# Mutating a minibinder against dihydropteroate synthase

Target, a gammaproteobacterial dihydropteroate synthase sequence: MQLISLPKQILQCGQLQLDLSQPHVMGILNVTPESFSDGGKHNQLDQAVDHALSMIEQGATIIDIGGESTRPGASEVAVEEEVRRVVPVVEALSHHNIILSIDTSQPEVIRAAKAAGAHIWND

Starting minibinder, 69 residues: MERVEVYRLRPLDGSPPFDIIVRRIVDPDGRRRAEVEIHTAAGVRRYRDDRAFPPDMVPIGPPEELEDQ

Predicted complex (target, then binder):
């Protein structure tokens, strides 16, 4: 028997698998206020979830969520705001059998997102 | 015209990280395509993706008929 490891590479992400031998598309979801049509005034969570679901319908198997502040450097306030933008979206999408990647430079954000159901850190 | 995007992905379950390098190319006749490299602990896979993707959709597909040995 021959085992061929190179043609098939499977990453386990909770109960989901990412089989790199198969086609995948990653949808980029930006949840900063400047990314929403109304400047983030209304229904930010609903708009983000609707965008992600649209990308899933278009074939995305991974959703990459980014909410990082445009401020230079990290501060405790900026990190707390990033968590508030990202975690509710992760929680809402965790019910949709989709791999969730988090685009953040902040370890505190990824820890909170992991607890909410995220699978990948896009550092 | 060519744009290069780099994604450094680290699974949170302890699986090995992997990098994806996407070159988005617009040919002189306006056709859009991508050249993708996936760098893993097992090596590098390269492939072409001739599907037209909007900027918020990143192809992380397998090599279809390309092998870079």
């Amino acid at each position: 028997m021959q085992l061929i490891s190179l043609p098939k590479q499977i990453l386990q992400c909770g109960q989901l698998q990412l089989d790199l031998s198969q086609p995948h598309v990653m949808g980029i979801l930006n949840v900063t206020p400047e990314s929403f049509s109304d400047g983030g005034k209304h229904n930010q969570l609903d708009q983000a979830v609707d965008h992600a679901l649209s990308m899933i319908e278009q074939g995305a198997t991974i959703i990459d969520i980014g909410g990082e502040s445009t401020r230079p450097g990290a501060s405790e306030v900026a990190v707390e705001e990033e968590v508030r933008r990202v975690v509710p979206v992760v929680e809402a999408l965790s019910h949709h059998n989709i791999i969730l990647s988090i685009d953040t430079s902040q370890p505190e954000v990824i820890r909170a997102a992991k607890a909410a159901g995220a699978h990948i850190w896009n550092d | 015209m060519e744009r290069v995007e780099v994604y450094r992905l680290r699974p949170l379950d302890g699986s090995p990280p992997f990098d994806i390098i996407v070159r988005r190319i617009v040919d002189p006749d306006g056709r859009r395509r991508a050249e993708v490299e996936i760098h893993t602990a097992a090596g590098v896979r390269r492939y072409r993706d001739d599907r037209a993707f909007p900027p918020d959709m990143v192809p992380i597909g397998p090599p279809e008929e390309l092998e870079d040995q």

The binder began with two of its strands paired against the target's. R8, R10 and L12 hydrogen-bonded to the backbone of target H119–D123, while D56, V58, I60 and G61 did so along target H24–I28. Residues belong to the binder unless marked as the target's.

Every structure and outcome here was predicted, and none was measured. Each trial was compared with the incumbent, the best design up to that point.

## Trial 1: R10L and I60E

R10 lay against target W121, and I60 against target H24 and M26. The variant was far inferior by the score. No reliable pose emerged, so any explanation is tentative, but glutamate probably suited the nonpolar surface of target M26 poorly.

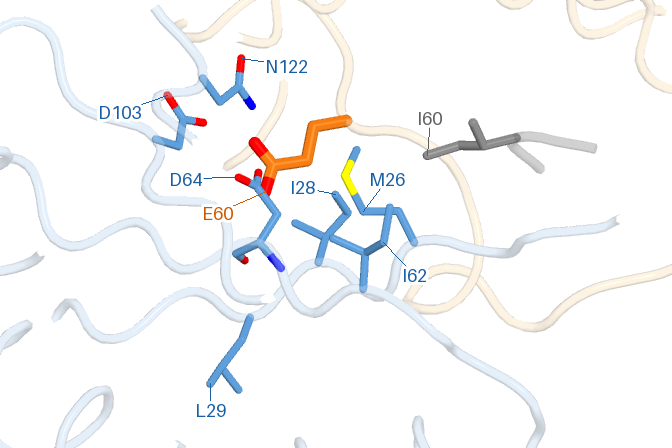
I60E near target M26 and I62, overlaid on the earlier pose, with the old side chain gray, the new one orange and target residues blue. Here and below, any dashes link polar atoms that lie close in one sampled model; some don't hold up in repeat predictions, and the text doesn't count them.

## Trial 2: L12K and E64V

Loop residue L12 nestled among target I110, K114 and A118–I120, while E64 grazed target P23. Predicted affinity was essentially unchanged. K12 left both isoleucines but hydrogen-bonded to the backbone of target A118, perhaps in compensation. V64 remained peripheral.

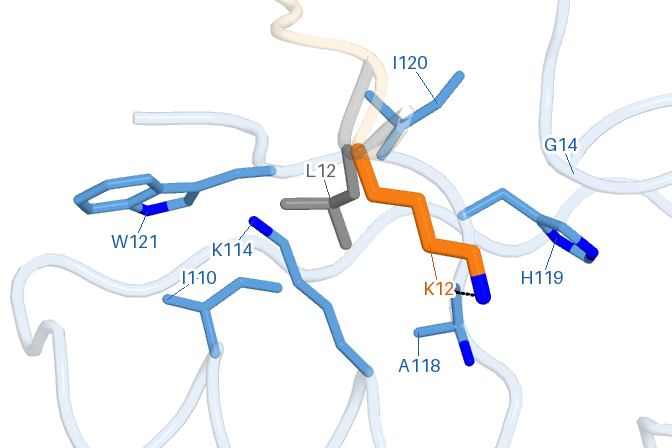
L12K beside target K114, A118 and H119.

## Trial 3: L9F and M57Y

L9 touched target I120 and N122, and strand residue M57 touched target V25, M55, Q58 and A60. The predicted effect was neutral. F9 reached target M26 and Y57 hydrogen-bonded to target Q58, but D56 lost its bond to target H51, so gains and losses may have cancelled.

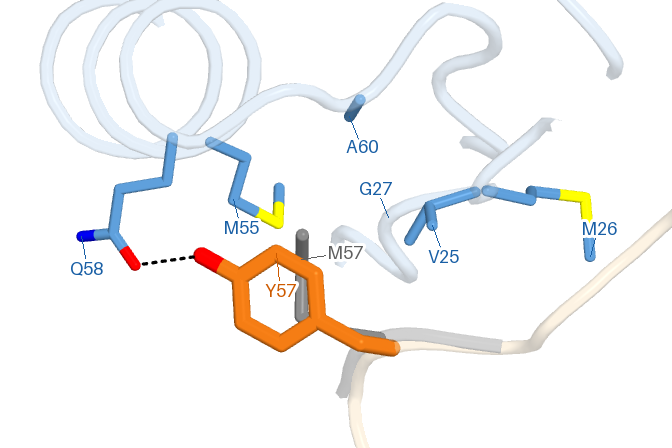
M57Y among target V25, M55 and Q58.

## Trial 4: M57F and E64H

M57 again started on its largely nonpolar patch, and E64 at the fringe of target P23. Predicted affinity increased, making this variant the incumbent. F57 packed against target V25, M55 and Q58, although the bond from D56 to target H51 disappeared. With H64 scarcely engaged, the rigid, hydrophobic ring is the likelier cause, though it was not tested alone.

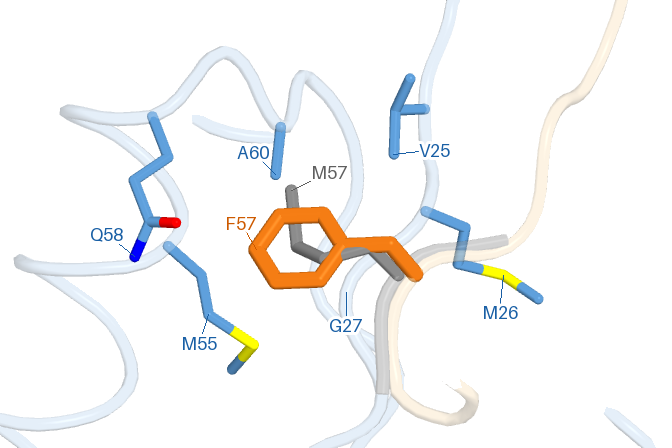
M57F with target V25, M55 and Q58.

## Trial 5: P62Q and H64Y

In the binder's tail, P62 rested on target S21 and Q22, and H64 brushed target P23. This pair proved inferior by the score. Q62 only skimmed target P23, and Y64 found no lasting partner. Proline's constrained backbone may have held the tail in place.

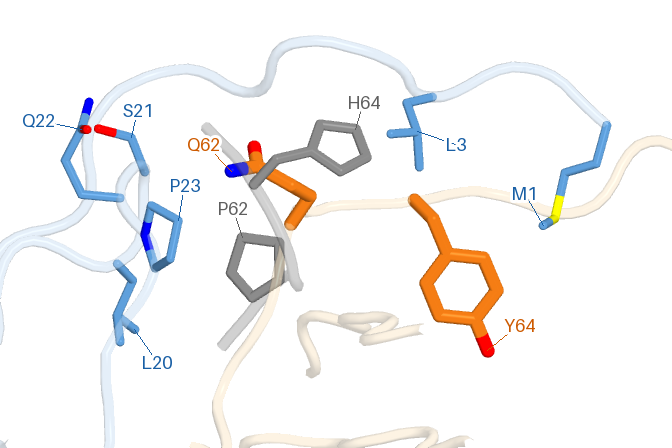
P62Q and H64Y near target S21, Q22 and P23.

## Trial 6: R8S and L12F

R8 paired with target D123 through its backbone, and L12 occupied the hollow by target I110. The predicted effect was negative. S8 kept the pairing and F12 kept leucine's neighbors, but the backbone hydrogen bond to target K114 vanished, possibly because the ring displaced the loop.

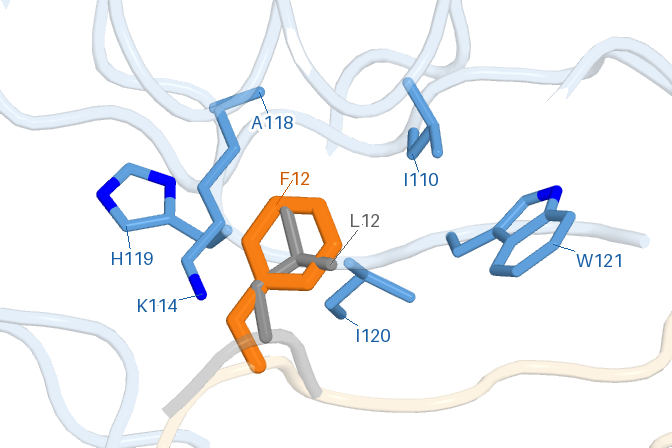
L12F among target I110, K114 and I120.

## Trial 7: Y7F and V58E

Y7 and V58 both touched target M26, and V58 also met target I28. Predicted affinity decreased. F7 retained its contact, whereas E58 kept its backbone pairing but stopped packing on target M26. A carboxylate was probably unwelcome on this hydrophobic surface.

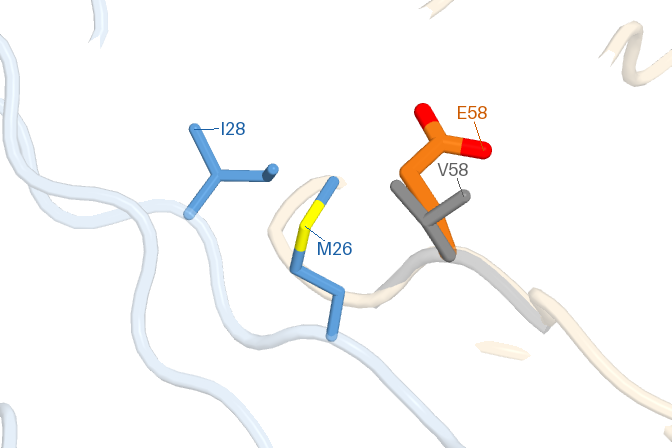
V58E beside target M26 and I28.

## Trial 8: F18L and P62D

F18, on the second strand, covered target L11 and L18, while P62 lay on target S21 and Q22. By the score, the result was inferior. Binder L18 traded target L18 for target L20, D62 barely engaged, and L12 lost its bond to target K114. Either mutation could have loosened the fit.

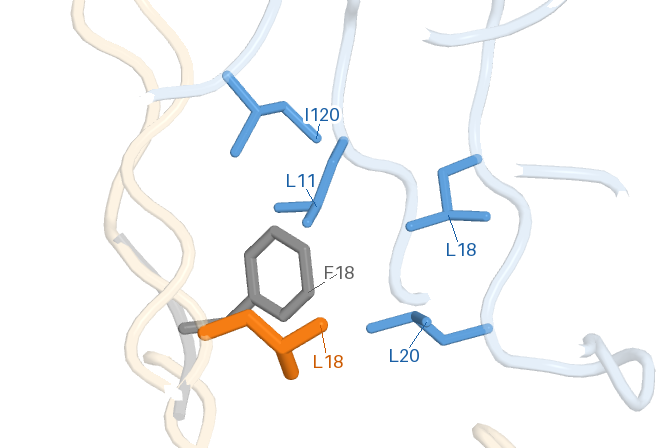
F18L near target L11, L18 and L20.

## Trial 9: L12Y, F53I and V58I

L12 sat in its hollow, F53 grazed target V25, and V58 contacted target M26 and I28. Predicted affinity decreased sharply. Y12 extended to target W121 but, like F12, lacked the bond to target K114, again suggesting crowding. I53 lost touch with the target and I58 kept valine's contacts. These changes hardly explain so large a drop.

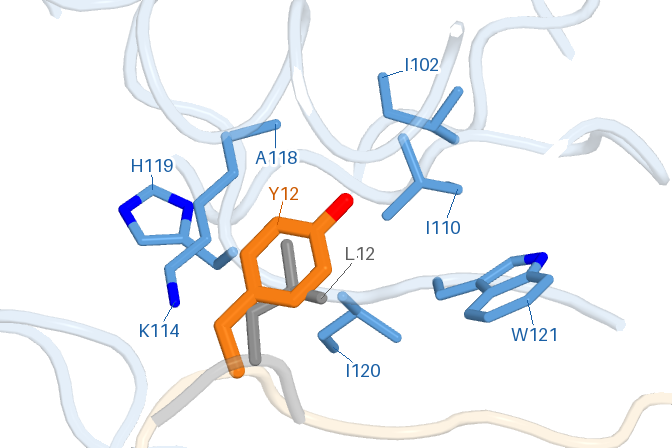
L12Y among target I110, K114 and W121.

## Trial 10: V26T, D56H and E65A

V26 had no steady target partner, D56 paired with the backbone of target I28, and E65 hydrogen-bonded to target Q22. The predicted effect was positive, and all three mutations were carried forward. T26 stayed out of contact, while H56 added packing on target M55. A65 gave up the bond, but L66 now paired with the backbone of target S21, and F57 reached target G27. The histidine ring and a resettled tail may both have helped.

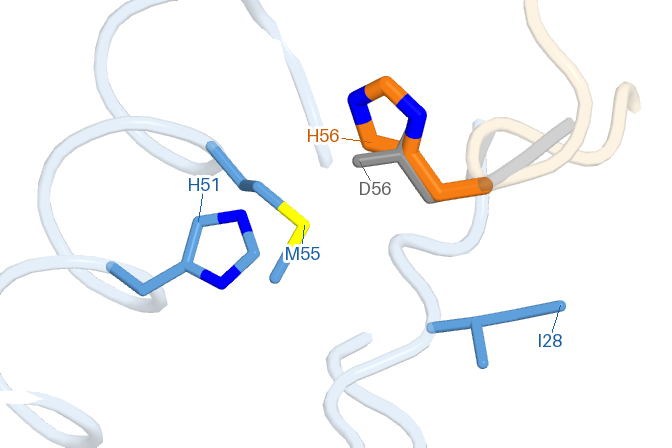
D56H near target I28, H51 and M55.

## Trial 11: F18L, Y47A and I60V

F18 covered target L11 and L18, Y47 brushed target L20, and I60 lay on target H24 and M26. A strongly negative predicted effect followed. Binder L18 held only target L20, A47 made no steady contact, and V60 exchanged target M26 for target I62. Shrinking all three side chains probably left the interface underpacked.

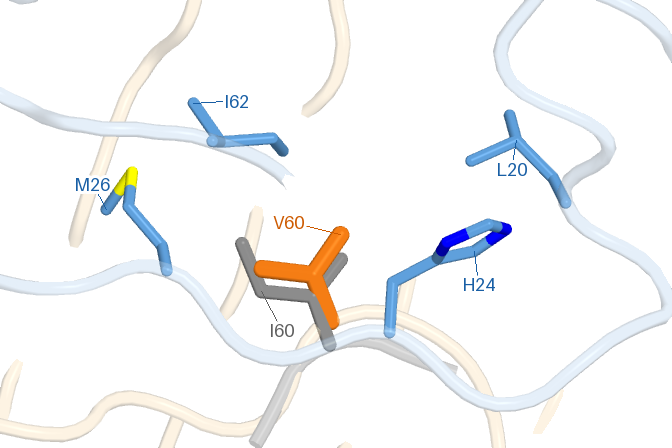
I60V near target H24, M26 and I62.

## Trial 12: L12K, P62E and L66W

L12 filled its hollow, while P62 and L66 held the tail against target S21. The combination was far inferior by the score. K12 again left the isoleucines, this time without bonding to target A118. E62 barely touched the target and W66 came away. Since L12K had been tolerated in trial 2, the tail mutations are the stronger suspects.

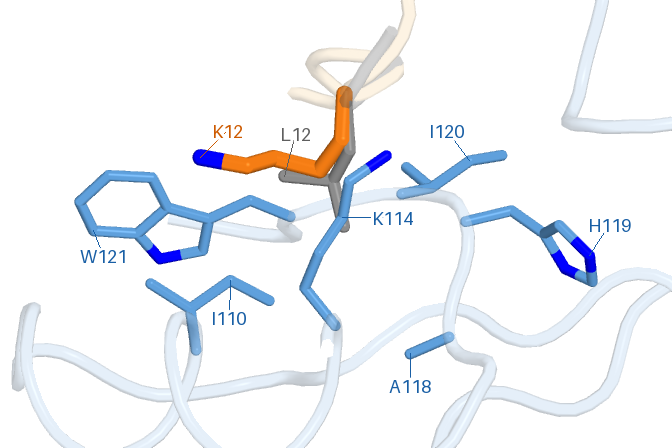
L12K with target I110, K114 and H119.

## Trial 13: H56S and P59I

H56 leaned on target M55, and strand residue P59 skimmed target H24. There was a large decrease in predicted affinity. S56 kept only the backbone pairing, I59 gained little, and L66 let go of target S21. Lost packing and the removal of proline's constraint may both have contributed.

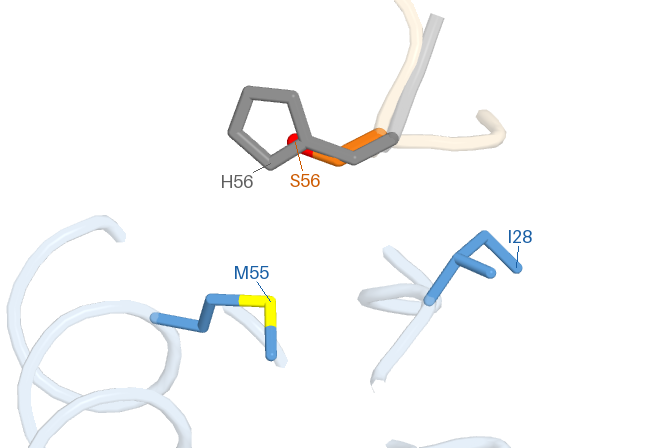
H56S beside target I28 and M55.

## Trial 14: H56D, F57I and A65E

H56 and F57 shared target M55, with F57 also on target V25, G27 and Q58, and A65 grazed target S21–P23. The incumbent remained superior by the score. D56 left target M55, I57 kept only target V25 and M55, and neither E65 nor L66 held on. Undoing much of trial 10 while removing the ring at 57 probably weakened both regions.

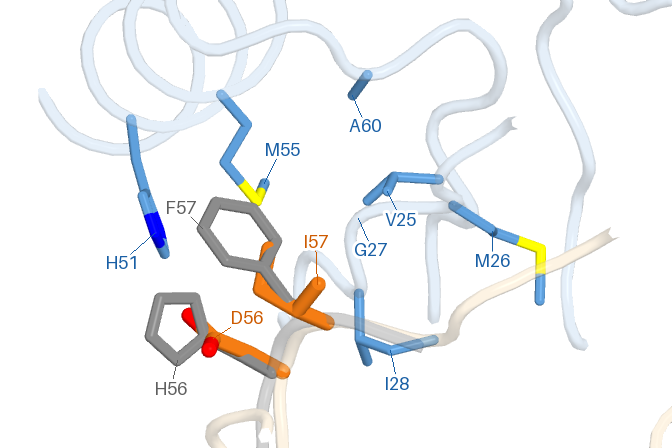
F57I and H56D near target V25, I28 and M55.

## Trial 15: R8Q and F57S

R8 paired with target D123, and F57 spanned the patch around target V25 and M55. Predicted affinity decreased. Q8 preserved the pairing, but S57 only brushed target V25 and M26, and was presumably too small and polar to cover the patch.

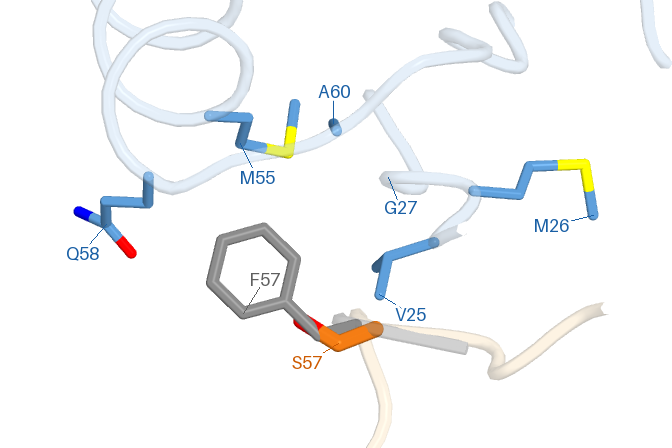
F57S near target V25, M26 and M55.

## Trial 16: Y7M and R45I

Y7 touched target M26, while R45, on the fourth strand, bonded to the backbone of target P7 and packed on target Q9. The predicted effect was strongly negative. Both replacements kept the packing, but isoleucine's side chain could not donate the hydrogen bond, and V58 slipped off target M26. Either loss may have mattered.

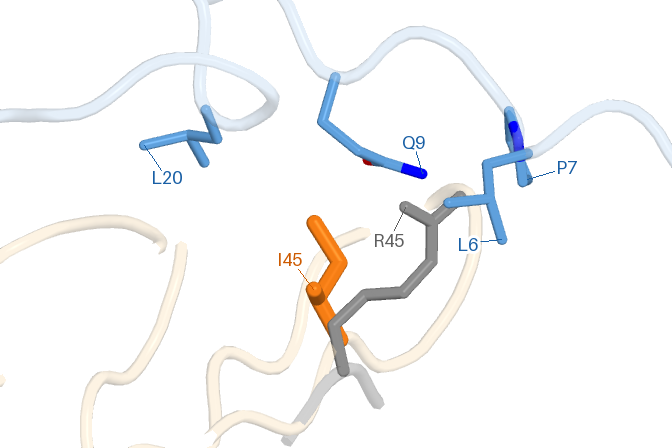
R45I near target P7 and Q9.

## Trial 17: Y7K, F53D and P59E

Y7 rested on target M26, while F53 and P59 lightly touched target V25 and H24, respectively. This variant came out far inferior by the score. It yielded no trustworthy pose, so one can only suspect that new charges around the hydrophobic center were costly.

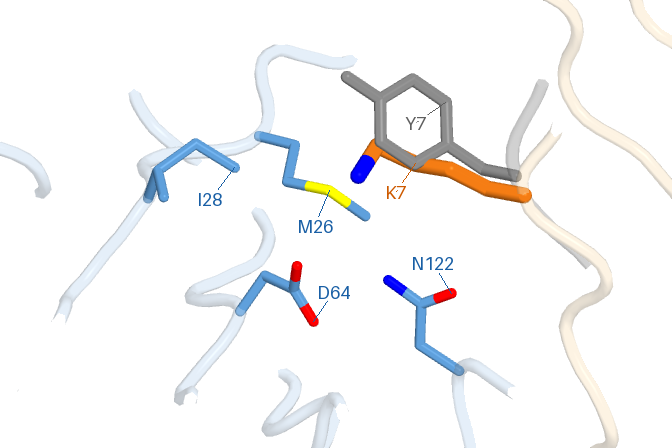
Y7K near target M26 and I28, with target D64 and N122 also drawn.

## Trial 18: P11Y, R45Q and F57Y

P11 grazed target Q12, C13, H119 and I120, R45 bonded to target P7, and F57 covered its patch. Predicted affinity decreased steeply. Y11 packed on target L11 and C13, Y57 bonded to target Q58, and Q45 barely reached target Q9. S15 also lost its bond to target Q12. Tyrosine at 57 had been tolerated in trial 3, which points toward the other two mutations.

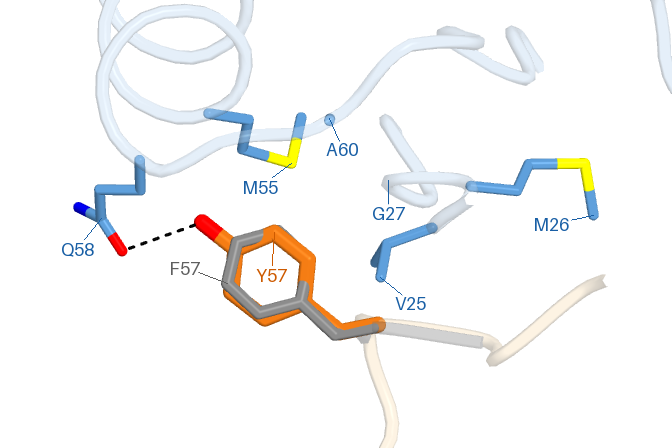
F57Y among target V25, M55 and Q58.

## The final design

The best design came from trial 10 and carried V26T, D56H, M57F, E64H and E65A. It was far superior to the start by the score, with a confidently predicted interface.

Final sequence: MERVEVYRLRPLDGSPPFDIIVRRITDPDGRRRAEVEIHTAAGVRRYRDDRAFPPHFVPIGPPHALEDQ

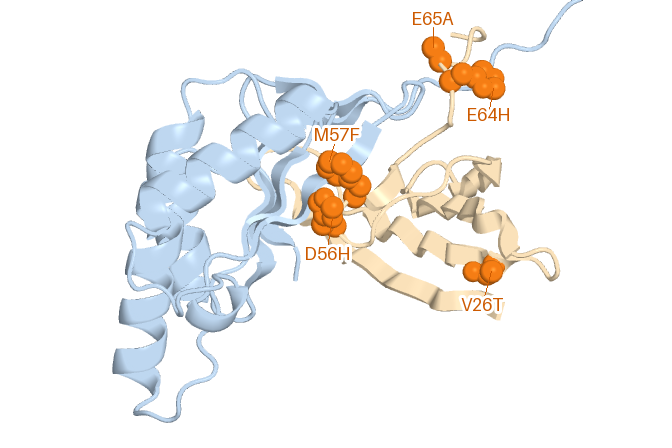
The final complex, with the target pale blue, the binder pale orange and side chains that differ from the start as orange spheres.

## What this target wants

The predictions favor backbone pairing along target H119–D123 and H24–I28, backed by hydrophobic packing. Y7, V58 and I60 cover target M26, L9 meets target I120, and F18 covers target L11 and L18. R10 lies on target W121 and forms a salt bridge with target D123.

The favored side chains are phenylalanine at 57 and histidine at 56, both against target M55, and leucine at 12, although lysine was once tolerated there. At the edges, the predictions favor arginine at 45 to reach the target backbone, and P62 and L66 to seat the tail on target S21.

They disfavor charges near target M26, aromatic rings at 12, smaller residues at 18, 56, 57 or 60, and replacement of the prolines at 59 and 62. Mutations always came in groups, so each single-position preference remains an inference.